Editing a minibinder against a VOC domain-containing protein

A tryptophan on a β-strand is the landmark of the site considered here, on a VOC domain-containing protein. The binder is a 66-residue minibinder with three helices.

Target: MPVDGRSHIRLARPSRDLAVAERFWADGLGLSVLWRAAGGSEPGEHDLLMLGWPDADWHLELVTEAAHPVEPRPTEEDLLVIYVDGPVPDDLVARLEAHGGRRVESPNPYWNEWGVTLEDPDGYRLVLCRRGWSNR

Starting binder: SSEEWYEDNYGPPTPKAIARNLRLTREPQGEELREAIEAGDPERASLVIDRLENALRILAAKAAAL

The tryptophan is target W35, and binder helices 2 and 3 lie against it. Helix 1 reaches toward target L48, M50 and E61, while helix 3 also meets acidic target E22 and D27. All structures and changes in binding come from computation, not experiment. Each variant is built on, and compared with, the best design so far, called the template. Edits always refer to binder residues.

1. W5N/Y10W/L47Y/R51H is predicted to impair binding. The variant cannot be placed reliably on the target, so only the old contacts offer clues. Binder W5 lies against target E45, H46 and L48, Y10 hydrogen-bonds to target E61, and R51 forms salt bridges with target E22 and D27. Asparagine offers less surface than tryptophan, and histidine is shorter than arginine and mostly neutral, but no single edit can be blamed.

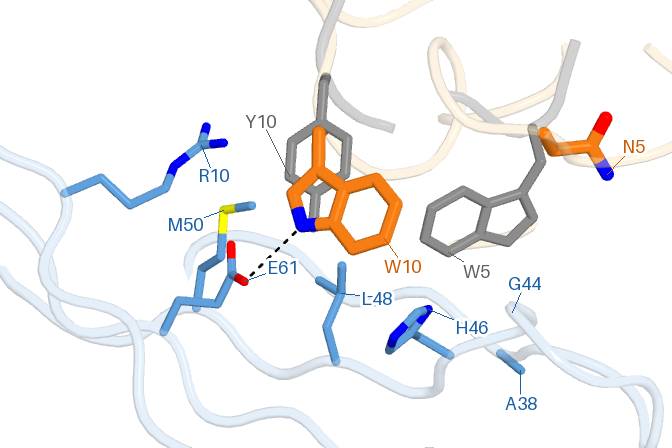
Y10W and W5N near target R10, H46, L48, M50 and E61, with old side chains gray, new ones orange and target residues blue. These views use one predicted model apiece and draw its polar contacts as dashes; some don't hold up in repeat predictions, and the text doesn't count them.

2. With L47E/R51A/N54R/A55R, computed binding goes down. Again the binding mode is uncertain. Alanine cannot replace the salt bridges of binder R51, and glutamate at 47 puts a negative charge where leucine meets target D27. The new arginines replace small residues that only graze target S32 and V33. The starting design remains the template.

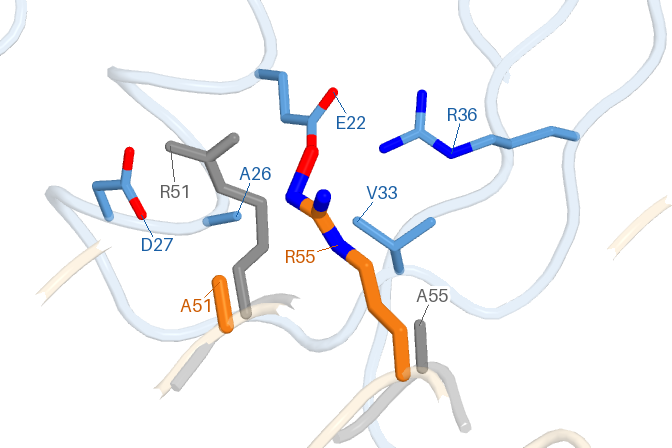
A55R and R51A with target E22, A26, D27, V33 and R36.

3. W5F/N54R is predicted to improve binding. Binder F5 gives up the tryptophan's hydrogen bond to the target A38 backbone and its contact with H46, but rests against target A37, A38, G39, E45 and L48. Binder R54 reaches farther than asparagine, hydrogen-bonding to target S32 and the L31 backbone. Either edit could account for the gain, and both enter the template. N54R also appears in variant 2, which suggests that its companions caused the loss there.

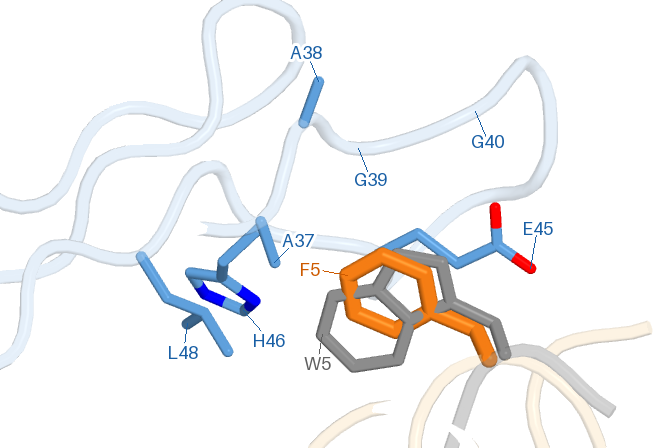
W5F beside target A37, A38, G39, E45, H46 and L48.

4. For D8N/Y10F/N21P/R54Y, predicted binding is greatly reduced. No dependable complex emerges. Phenylalanine lacks the hydroxyl with which binder Y10 bonds to target E61. Proline removes the hydrogen bond from binder N21 to the target R36 backbone and may distort helix 2. Tyrosine at 54 is also unlikely to reproduce the arginine's bonds.

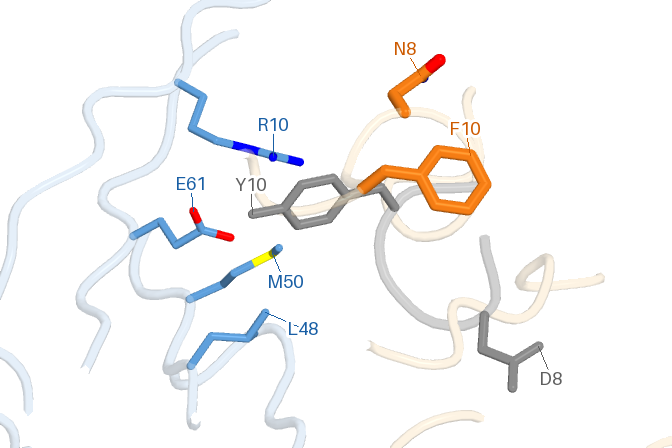
Y10F and D8N, shown with target R10, L48, M50 and E61.

5. N21Q/L47E leaves predicted binding essentially unchanged. Binder Q21 does what asparagine did, lying against target W35 and R36 and bonding to the R36 backbone. Binder E47 gains a hydrogen bond to target H99 but sits close to the negative charge of target D27, and these effects may cancel. The pair is tolerated, but the template stays as it is.

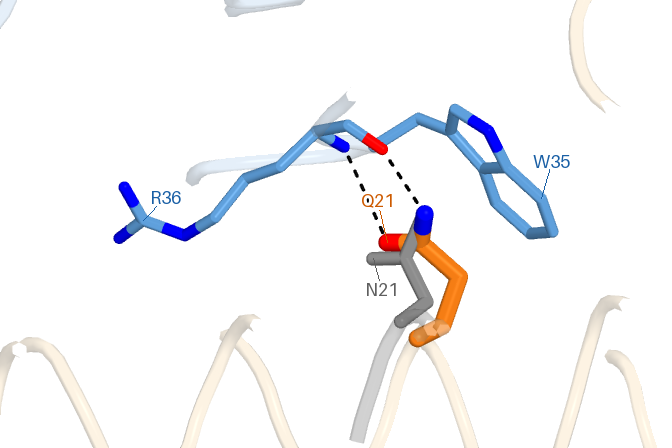
N21Q next to target W35 and R36.

6. S2N/I18V/L47A/I58F is predicted to weaken binding. Binder N2 keeps a backbone hydrogen bond to target E45 but loses the one to E42, and the shorter V18 hardly reaches target W35. Binder A47 and F58 keep their predecessors' partners. Elsewhere, binder F5 loses contact with target A38 and L48, and binder R54 no longer bonds to target S32, suggesting a general loosening of the fit.

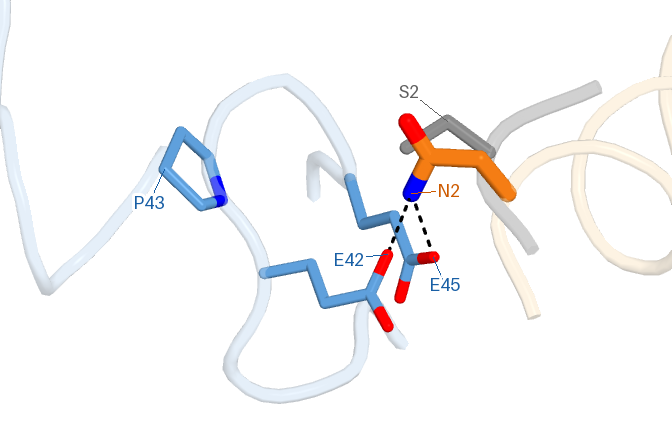
S2N with target E42, P43 and E45.

7. Computed binding goes down sharply with Y10N/L24I. The binder's position becomes uncertain. Asparagine is probably too small to span target R10, L48, M50 and E61 as the tyrosine does. Isoleucine, branched close to the backbone, may also fit less well than binder L24 against target R36, A37 and A38.

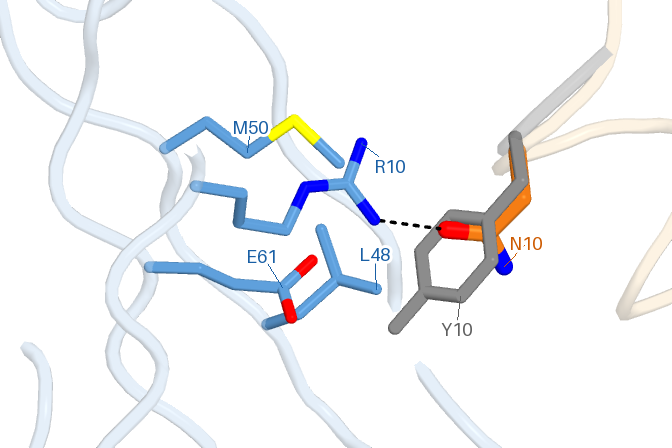
Y10N among target R10, L48, M50 and E61.

8. F5M/Y10R is predicted to impair binding severely. Helix 1 loses two aromatic rings at once, and no convincing arrangement with the target is found. Arginine could in principle pair with target E61, but it would also bring positive charge near target R10 and hydrophobic L48 and M50. Flexible methionine may be a poor substitute for the flat ring of binder F5.

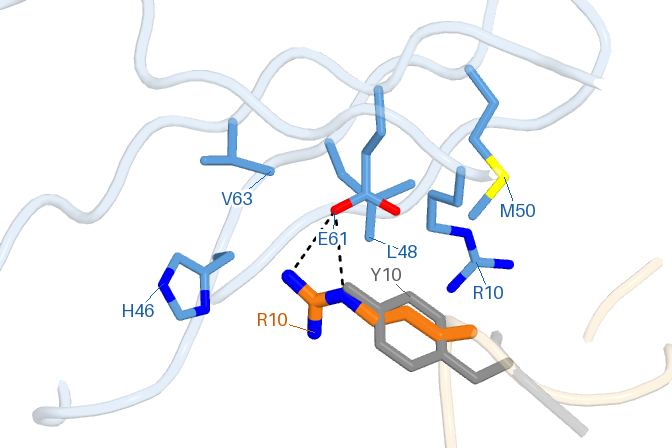
Y10R with target R10, H46, L48, M50, E61 and V63.

9. With Y6N/T25Y, predicted binding is reduced. Binder Y6 hydrogen-bonds to target H46 and the G44 backbone, whereas N6 makes no lasting contact. Binder Y25 does gain packing against target V33 and R36, which threonine largely lacked. However, binder F5 loses target A38 and G39, and binder Y10 loses its packing against target E61. A looser helix 1 plausibly outweighs the new contact.

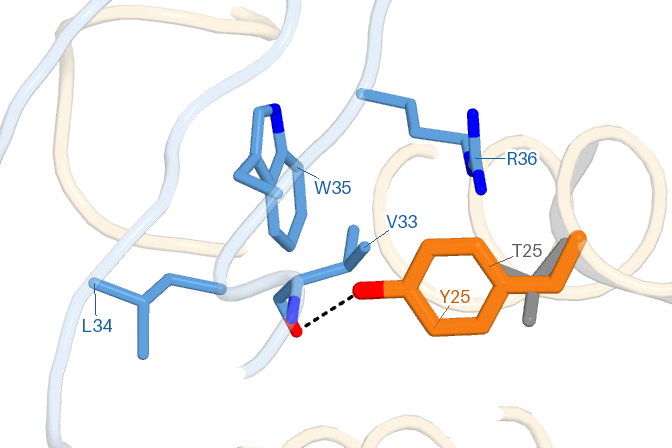
T25Y alongside target V33, L34, W35 and R36.

10. I18L/R51P is predicted to weaken binding greatly. The model gives no trustworthy placement. Proline removes the salt bridges from binder R51 to target E22 and D27, and it lacks the backbone NH needed within helix 3. It is the likelier cause, although the milder change at 18, beside target W35, is not tested alone.

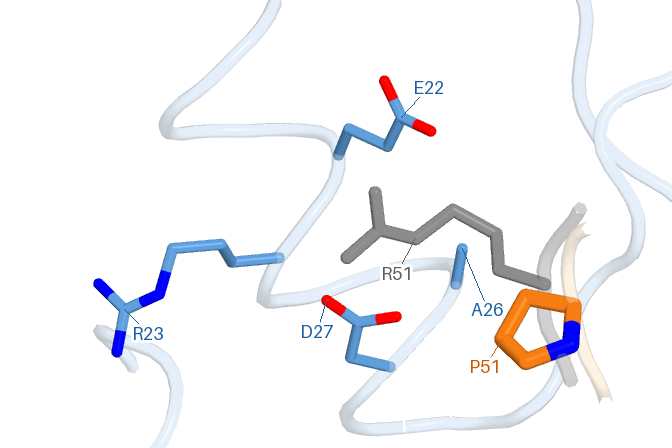
R51P facing target E22, R23, A26 and D27.

11. For S1N/Y10D/L24V/L47N, computed binding goes down. The interface is too uncertain to read. Aspartate at binder position 10 would replace a ring and a hydrogen-bond donor with a negative charge near target E61. Valine at 24 and asparagine at 47 also reduce the nonpolar surface offered to target R36–A38 and D27, respectively.

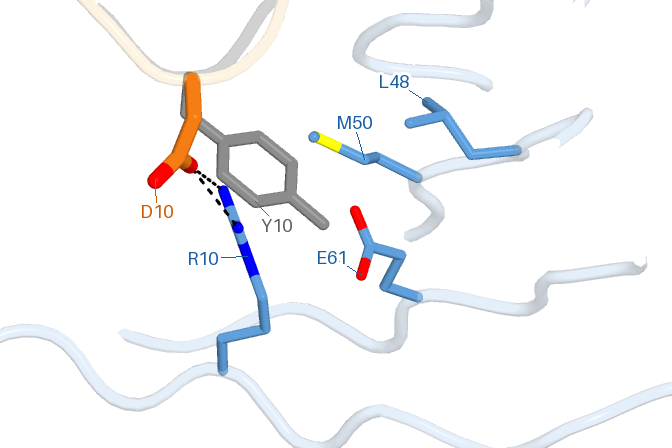
Y10D with target R10, L48, M50 and E61.

12. Predicted binding is sharply reduced by S1A/F5L/Y10N/N21H. As in variant 7, which shares Y10N, the binder has no well-defined position. That recurrence points toward the lost tyrosine without isolating it. Leucine at 5 and histidine at 21 also alter established contacts, whereas binder S1 only brushes target E42 and E45.

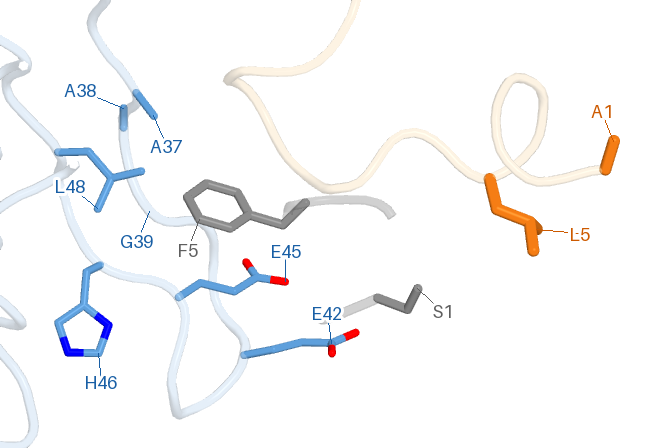
F5L and S1A, with the variant laid onto the earlier design's pose, near target A37, A38, G39, E42, E45 and L48.

13. N9Y/K62M is predicted to impair binding greatly. Both original binder residues engage target W35: N9 by a hydrogen bond, K62 by packing. Without a reliable complex the cause is unclear, but tyrosine may be too bulky for the space beside target W35 and A37. Methionine keeps a long side chain at 62 while dropping a charge that could favor the indole ring.

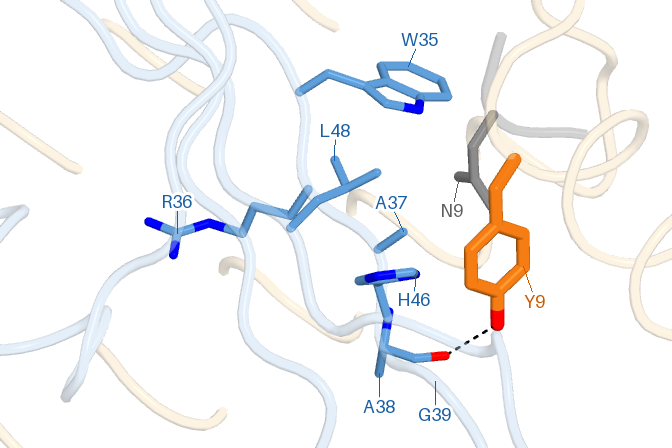
N9Y near target W35, R36, A37, A38 and L48.

14. Computed binding goes down steeply for F5Y/Y10L/Q29A/L59K. No credible binding mode remains. Leucine at binder position 10 is hydrophobic but cannot bond to target E61. Tyrosine at 5 adds a hydroxyl to a ring already in close contact, and lysine at 59 introduces charge where leucine lies against target W35. Any of these could contribute; binder Q29 makes little contact.

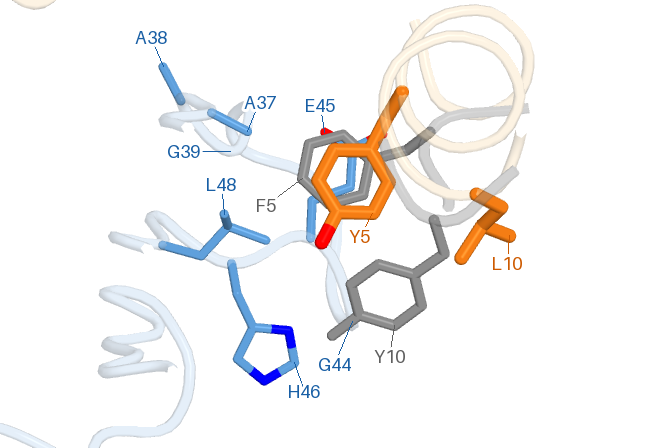
F5Y and Y10L, shown with target A37, A38, G39, E45, H46 and L48.

15. N21Q/P28Y/L47E/L52F is predicted to strengthen binding. Binder Q21 keeps its bond to the target R36 backbone, and E47 again bonds to target H99 despite nearby D27. Binder Y28 now packs against target R36, which proline did not steadily reach, while position 52 has no persistent target contact before or after. Since N21Q/L47E was neutral in variant 5, the gain probably depends on P28Y, L52F or both. An aromatic ring suits an arginine partner, and removing proline may help helix 2. All four edits join the template.

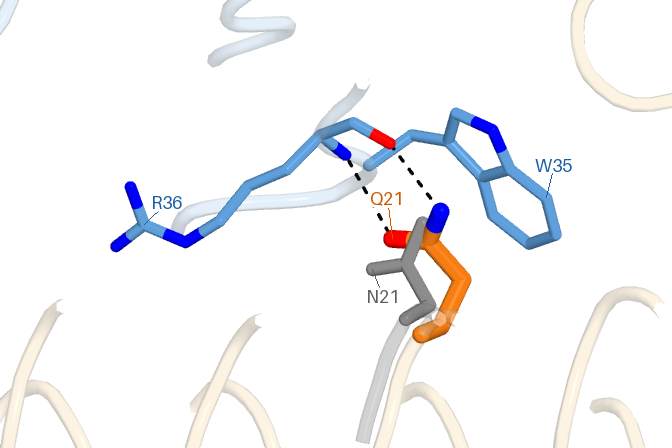
N21Q against target W35 and R36.

16. With R44W/R57A, predicted binding is greatly improved. Binder R44 sat close to target R23, setting one positive charge against another. W44 removes that pairing and packs against the target arginine instead. Position 57 has no sustained target contact with either side chain, so R44W is the more obvious explanation, although an indirect effect of R57A cannot be excluded. Both edits are kept.

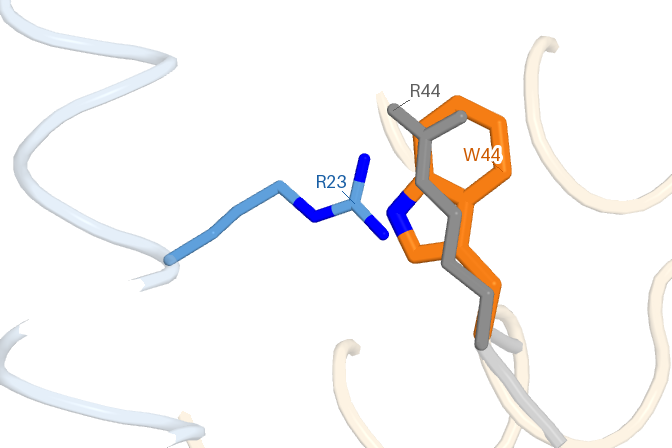
R44W beside target R23.

Variant 16 is the best design overall. It carries W5F/N21Q/P28Y/R44W/L47E/L52F/N54R/R57A, has a confidently modelled interface, and is predicted to bind far better than the start.

Final binder: SSEEFYEDNYGPPTPKAIARQLRLTREYQGEELREAIEAGDPEWASEVIDRFERALAILAAKAAAL

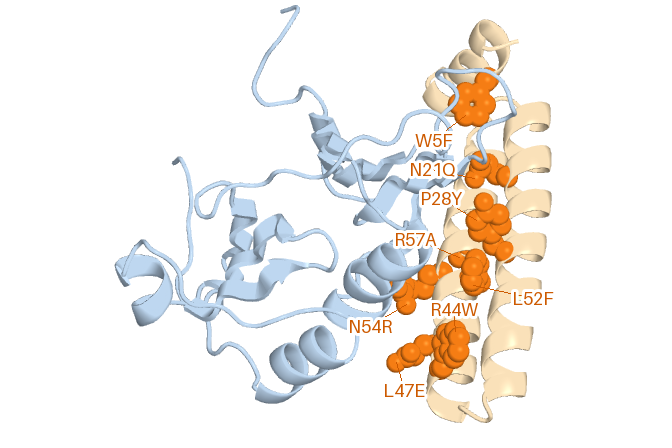
The final complex, with the target pale blue, the binder pale orange and side chains that differ from the start as orange spheres.

For this target, the predictions favor an aromatic face on binder helix 1: F5 against target A37–G39 and L48, Y6 bonding to target G44 and H46, and Y10 joining ring packing to a hydrogen bond with target E61. Around target W35, they favor a small amide at binder position 9, asparagine or glutamine at 21, and the packing of A17, L59 and K62. Binder L24 and I58 add nonpolar contacts nearby.

The target's arginines appear to suit aromatic partners, with binder W44 on target R23, and binder Y28 and, in the final model, F52 on target R36. Binder arginine is favored at 51, opposite target E22 and D27, and at 54, where it reaches target L31 and S32. Glutamate is tolerated at binder position 47, where it bonds to target H99.

The predictions argue against positive charge facing target R23, proline at binder positions 21 or 51, bulk at 9 and shortening at 6. Every variant that replaces binder Y10 or R51 fares worse. All of these lessons come from combined edits, so the role of each single position remains an inference.